# Side-chain replacements in a minibinder against V-type proton ATPase subunit E

Target, subunit E from Acidiplasma: MSLESILNEIDRSREDEIQKINQYYEEQIKNVREACNKKIKELQEYYALKQKDDSKLIIKQYEDQIKIQIKQIIDNKKKEIINSALDKAKSYITSLNKSSRYPELLEIMVDTSIKKLGKDIIVECSESDMEKIKAMNKVNPKNVEANSGIKSGIIAYSPDRLKMLDLTLNTIFKEISDDILAYFYENVK

Starting binder, 67 residues: SDREERRKAFIRLFGARLVEEIRKGDASEEQKRAAESALATIESTDDPKIMYGNLFTLVVIFEARSQ

Folding the sequences together gives this model.
Amino acid sequence: MSLESILNEIDRSREDEIQKINQYYEEQIKNVREACNKKIKELQEYYALKQKDDSKLIIKQYEDQIKIQIKQIIDNKKKEIINSALDKAKSYITSLNKSSRYPELLEIMVDTSIKKLGKDIIVECSESDMEKIKAMNKVNPKNVEANSGIKSGIIAYSPDRLKMLDLTLNTIFKEISDDILAYFYENVK
Amino acid sequence: SDREERRKAFIRLFGARLVEEIRKGDASEEQKRAAESALATIESTDDPKIMYGNLFTLVVIFEARSQ
């Protein structure tokens, strides 16, 4: 065996080992690249789906806000219509004393006044209502006084005049108009 | 209660007054019949829901006649 032949075998063995090392690292680089690409693809798919879901949620939130605003506009318009009608009807309060139901309301006002202020109340009313109230036999006729400022209903006082109850029809209308409006607002289609 | 009785009596009084104004106005005969029916119901019931529903009918007719 020549020296040249031995040196060629050593060179060939060294080249083979270098090639094996290079192939090993090329395989490892390929595996790392494939793992990175797979991970990048997974992240891209995850965030695409998340963006789609987040967009659906945001649109839903705006739709719900718009529905609330539409409901508020409709409810405010209903309120305006009722308030306008009640304001127009209020102009007829002074003529309610001519209704067949007015004596019934007067009696309820007197009963309420006695319950809150005691039996010996002083009642102020219109001159036309004096006889109606006296005829009830619930208050001393001497304690029923005319007040030209009262068109309909009564003002009641305790015997010492320290407590007062205003049950004029204007005051009663104001007292229950909020209840009428609230009922209408909740129950009108 | 005292408040409930005042409310019912006032609604009957107010309803009667609205029908009087509807009769005087330019409401159609159908609207006038509906108004009379609503008042009859207000006067015959003690249920506040029925009273308010019929009072609303009167208010709507009253408002429409003033247009």

The site was largely helical, with hydrophobic target residues such as Ala89, Tyr92, Leu96, Ile172, Phe173 and Ile180 alongside the charged Lys88, Arg101, Glu175 and Asp179. The binder met it mainly through helices 1 and 3. All structures and binding outcomes here were computed, not measured.

Each variant was made from, and compared with, the best design so far, called the reference. Residues named below with numbers up to 67 are the binder's, and those with higher numbers are the target's.

## 1. Methionine in place of Glu21

This variant's predicted binding paralleled that of the reference, the starting design. Both side chains rested on the target's Tyr92 from helix 1, suggesting that this contact did not need a charge. Other contacts came and went, and the replacement was not kept.

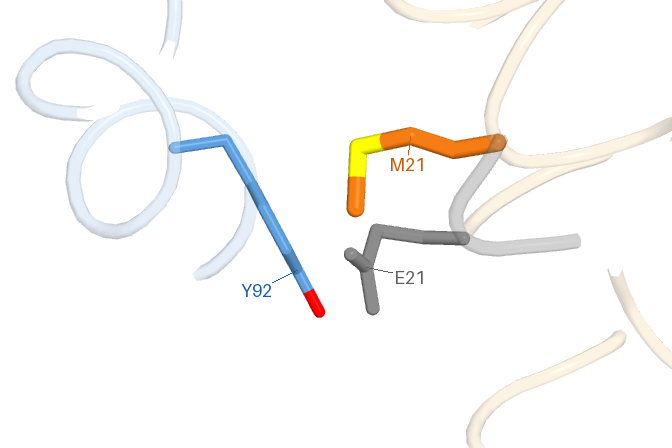
Methionine in place of Glu21 beside Tyr92, with the old side chain gray, the new one orange and the target blue. Throughout, dashed lines are the polar contacts of just the one model drawn; some don't hold up in repeat predictions, and the text doesn't count them.

## 2. Aspartate in place of Glu5, leucine in place of Ala16

According to the prediction, this variant bound no differently from the reference. Neither helix 1 position had held a steady contact before. Leu16 now lay against the target's Arg101 and Asp5 grazed Ile108, while Phe56 left Val188 and Ser66 lost its hydrogen bond to Lys88. Neither replacement was kept.

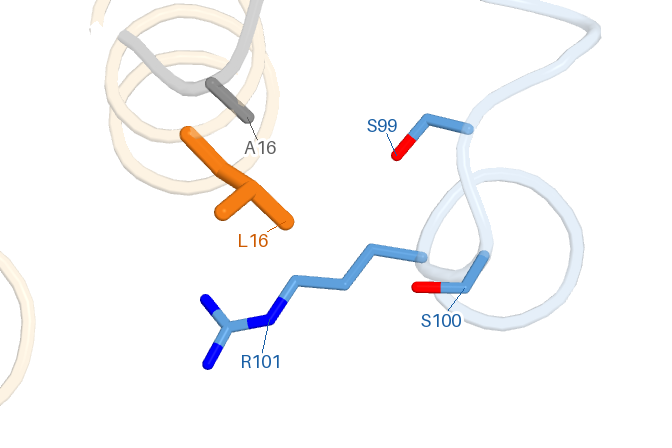
Leucine in place of Ala16, with target Ser99, Ser100 and Arg101.

## 3. Methionine in place of Lys49

Assessed with Met49, the modelled binder performed like the reference, which stayed. In helix 3, Lys49 had leaned on the target's Tyr183 and made a backbone hydrogen bond to it. Methionine preserved only the packing, so the hydrogen bond seemed dispensable.

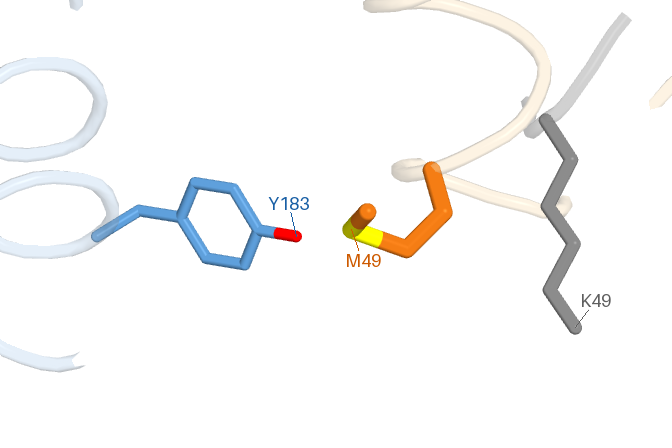
Methionine in place of Lys49, with target Tyr183.

## 4. Aspartate in place of Phe14, isoleucine in place of Phe62

Versus the reference, this variant was predicted to be the weaker binder, and it was dropped. Phe14 in helix 1 had touched the target's Ala89, and Phe62 in helix 3 had covered Lys88 and Tyr92. The variant could not be placed reliably, leaving its contacts unknown. Burying a carboxylate among hydrophobic residues is costly, which made Asp14 a suspect, but this pair alone could not assign the blame.

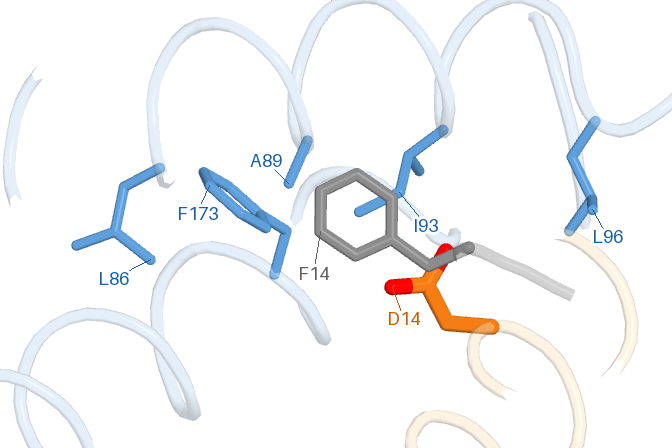
Aspartate in place of Phe14, with target Ala89, Ile93, Leu96 and Phe173.

## 5. Tyrosine in place of Gln67

Carrying Tyr67, the binder was expected to bind much like the reference. Neither side chain engaged the target steadily from the terminal loop, so the ring apparently had nothing to contribute. Gln67 stayed.

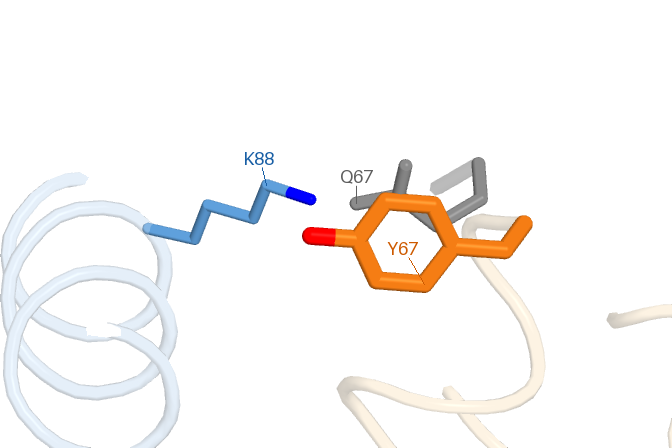
Tyrosine in place of Gln67, with target Lys88.

## 6. Phenylalanine in place of Lys49

Phenylalanine here weakened predicted binding and was rejected. Lysine had contacted the target's Tyr183, but no dependable pose emerged to show what the ring did. Since methionine had been tolerated, ring bulk or rigidity seemed a likelier cause than the lost charge.

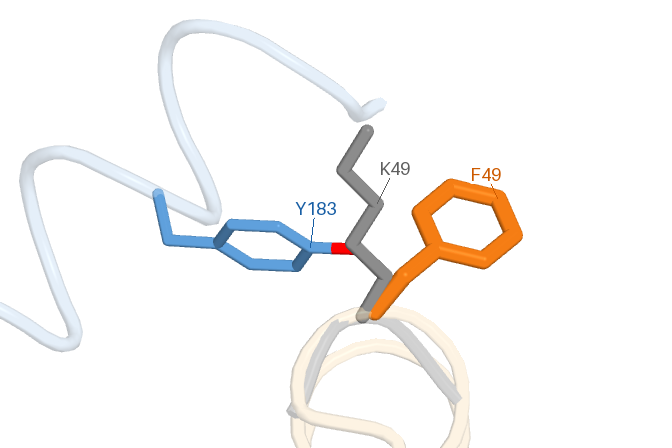
Phenylalanine in place of Lys49, laid onto the earlier design's pose beside target Tyr183.

## 7. Leucine in place of Glu5, tryptophan in place of Glu21

This variant's computed binding matched that of the reference. Along helix 1, Leu5 newly reached the target's Ile108, and Trp21 took over glutamate's contact with Tyr92. Meanwhile Arg17 lost Tyr92, Phe56 lost Val188 and Phe62 lost Lys88. The added hydrophobic surface may simply have traded some contacts for others, and the pair was set aside.

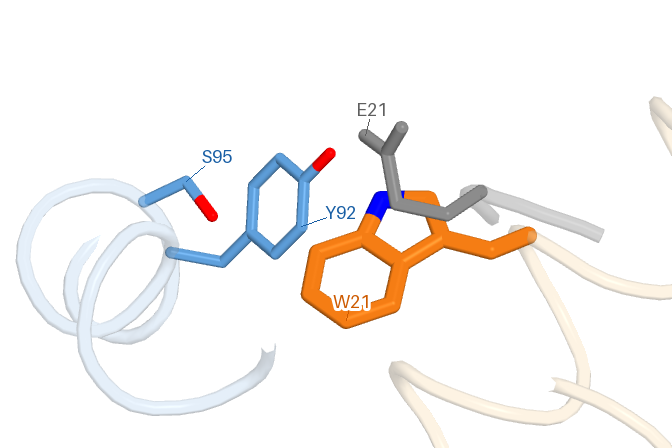
Tryptophan in place of Glu21, with target Tyr92 and Ser95.

## 8. Glutamine in place of Arg17

By the prediction, the Gln17 variant bound about as well as the reference. From helix 1, arginine had stretched across the target's Tyr92 and Leu96 and hydrogen-bonded to Ser95. Glutamine retained only Leu96, and Arg3 lost its salt bridge to Asp179. The contacts did not explain why these losses cost so little. Arg17 remained.

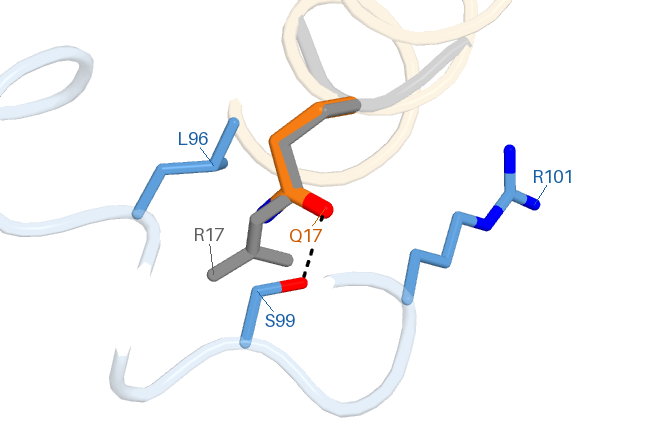
Glutamine in place of Arg17, with the old binder laid onto the new pose, beside target Leu96, Ser99 and Arg101.

## 9. Isoleucine in place of Phe62

Assessed with Ile62 alone, the binder far outperformed the reference in the prediction and became the new reference. Phenylalanine had contacted the target's Lys88 and Tyr92, whereas isoleucine held Tyr92. Over in helix 1, Arg6 gained Ile172, Ile11 gained Ile176 and Arg7 formed a salt bridge with Glu175, although some contacts elsewhere lapsed.

A smaller side chain on helix 3 may have let the whole binder settle more closely. The result also pointed to Asp14 as the harmful part of variant 4.

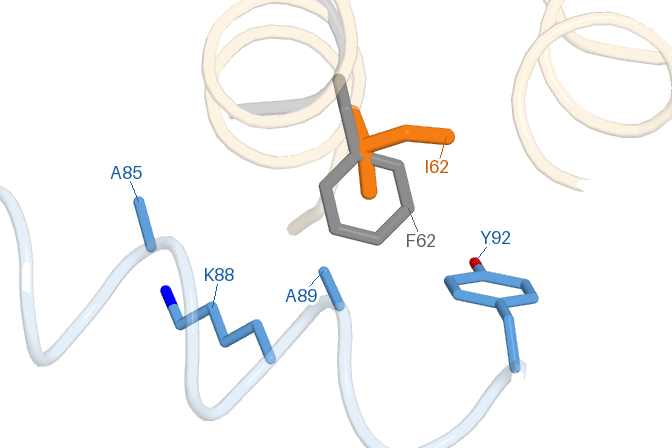
Isoleucine in place of Phe62, with target Ala85, Lys88, Ala89 and Tyr92.

## 10. Leucine in place of Tyr52, glycine in place of Glu63

Versus the reference, this variant was predicted to be a much stronger binder, and both helix 3 replacements were carried forward. Tyr52 had lain against the target's Ile176, Asp179 and Ile180, hydrogen-bonding to Asp179; leucine kept just the packing with Asp179 and Ile180. Glu63 had touched Ala85 and formed a salt bridge with Lys88, while glycine made a backbone hydrogen bond to that lysine.

In helix 1, Leu13 gained Arg101 and Tyr102, and Leu18 gained Ala89, though other contacts, including the Arg7 bridge to Glu175, dropped out. Reduced bulk may again have improved the overall fit, but neither replacement could be credited separately.

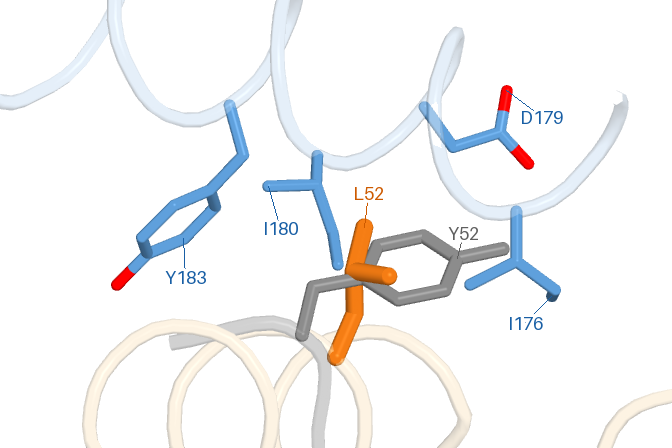
Leucine in place of Tyr52, with target Ile176, Asp179, Ile180 and Tyr183.

## 11. Glutamate in place of Asp2, isoleucine in place of Val59

Carrying this pair, the modelled binder was about equal to the reference, which stayed. In the opening loop, Glu2 reproduced aspartate's contact with the target's Thr112 and its salt bridge to Lys115. In helix 3, Ile59 kept Ala85 and Leu86 and extended to Ala89 and Ile180. Phe56 also gained Ile180, but Leu55 lost it, suggesting that packing was mostly redistributed.

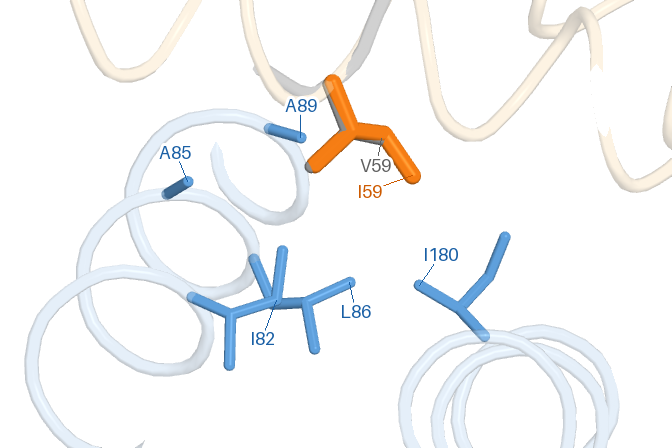
Isoleucine in place of Val59, with target Ala85, Leu86, Ala89 and Ile180.

## 12. Valine in place of Arg6

Valine at this helix 1 position strengthened predicted binding and joined the reference. Arginine had touched the target's Leu167 and Ile172 and formed a salt bridge with Glu175. Valine gave up the bridge, kept that packing and added Ile108, Met109 and Thr112. Nearby, Asp2 switched from Lys115 to Lys116, and Arg3 hydrogen-bonded to the backbone of Asp166. This mostly nonpolar patch probably suited a compact hydrophobic group better than a long charged one.

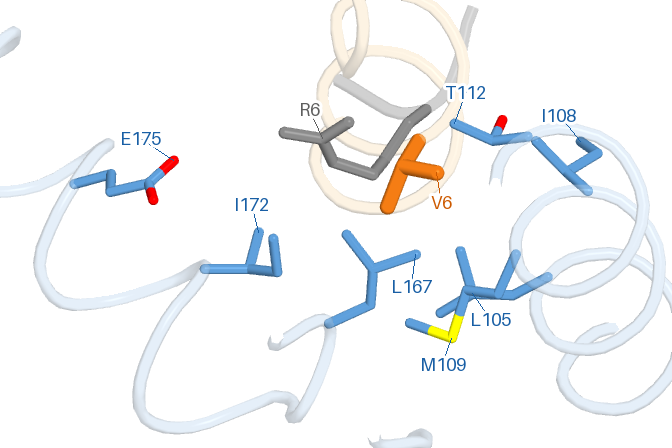
Valine in place of Arg6, with target Ile108, Met109, Thr112, Leu167, Ile172 and Glu175.

## 13. Valine in place of Leu55

The Val55 variant's predicted binding was on a par with the reference. Either side chain reached the target's Ile180 from helix 3, so the shorter one appeared sufficient, even though Phe14 lost touch with Tyr92. Leu55 was retained.

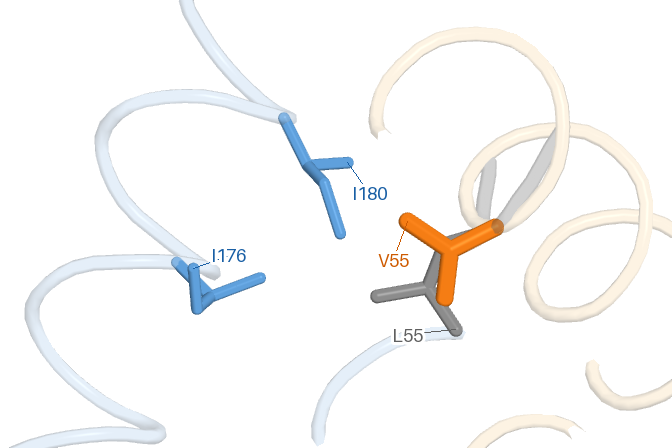
Valine in place of Leu55, with target Ile176 and Ile180.

## 14. Arginine in place of Phe56

According to the prediction, this variant bound much as the reference did, and it was not adopted. Phe56 in helix 3 had contacted the target's Ile82, Tyr183, Phe184 and Val188, whereas arginine lay along Ile180 and Phe184. Its hydrocarbon stem may have supplied enough packing while its charged tip stayed in water.

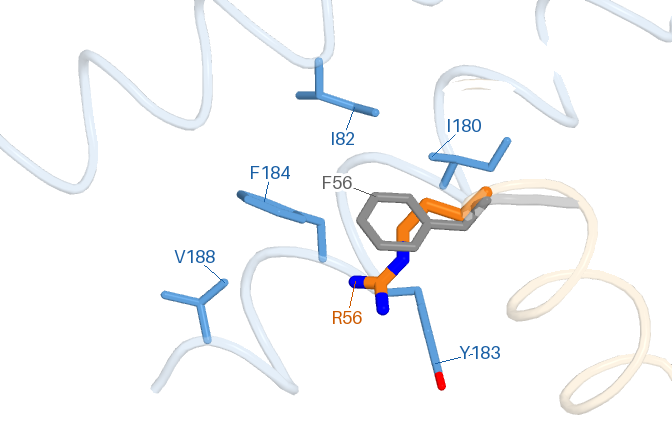
Arginine in place of Phe56, with target Ile82, Ile180, Tyr183, Phe184 and Val188.

## 15. Valine in place of Phe14, serine in place of Arg17

Assessed with both helix 1 replacements, the modelled binder underperformed the reference, and neither was kept. Phe14 had nestled among the target's Ala89, Tyr92, Ile93, Leu96 and Phe173, of which valine reached only Ile93. Serine merely brushed Tyr92 and Leu96 and lacked arginine's hydrogen bond to Ser95. Given variants 4 and 8, losing the ring seemed the likelier cause, although position 14 was never changed alone.

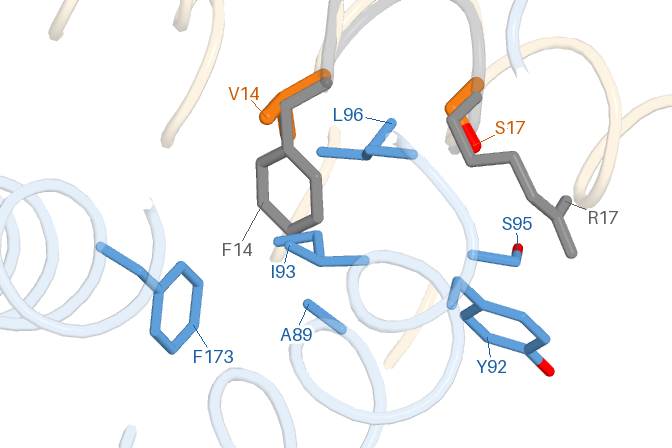
Valine in place of Phe14 and serine in place of Arg17, with target Ala89, Tyr92, Ile93, Ser95, Leu96 and Phe173.

## The best design and what the target wants

Variant 12 ranked best, with predicted binding far better than the start and a confidently modelled interface. It carried Val6, Leu52, Ile62 and Gly63.

Final binder: SDREEVRKAFIRLFGARLVEEIRKGDASEEQKRAAESALATIESTDDPKIMLGNLFTLVVIIGARSQ

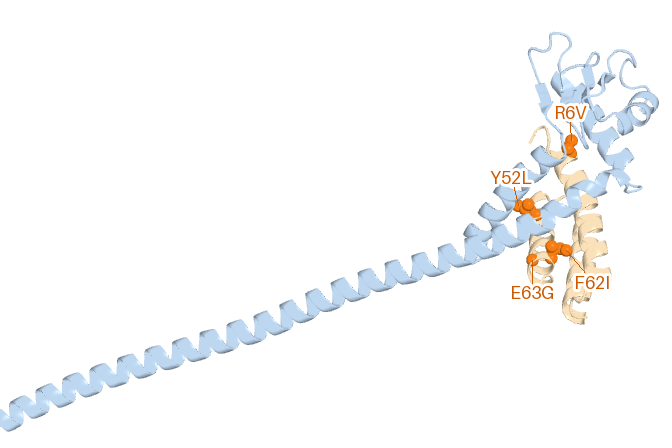
The final complex, with the target pale blue, the binder pale orange and side chains that differ from the start as orange spheres.

The predictions favored a hydrophobic binder face spanning helices 1 and 3. On helix 1, that meant a compact nonpolar residue at position 6 against the target's Ile108, Met109 and Ile172, and probably a large aromatic one at 14 among Ile93, Leu96 and Phe173. Phe10, Ile11, Leu13 and Leu18 also carried the interface but were never varied.

On helix 3, they favored modest bulk: isoleucine over phenylalanine at 62, beside the target's Tyr92, and leucine at 52 together with glycine at 63. Positions 55 and 59 accepted other branched hydrophobic residues, and 56 even accepted arginine. Around this face, the binder's Asp2, Arg3, Arg7 and Glu43 paired with opposite target charges, though the gains that came with replacing Arg6 and Glu63 suggested that fit could outweigh a salt bridge.

The predictions argued against phenylalanine at 49 and, from paired replacements only, against a small or charged residue at 14. Extra hydrophobic bulk at 5, 16, 21 or 67 brought no predicted benefit in the variants tried.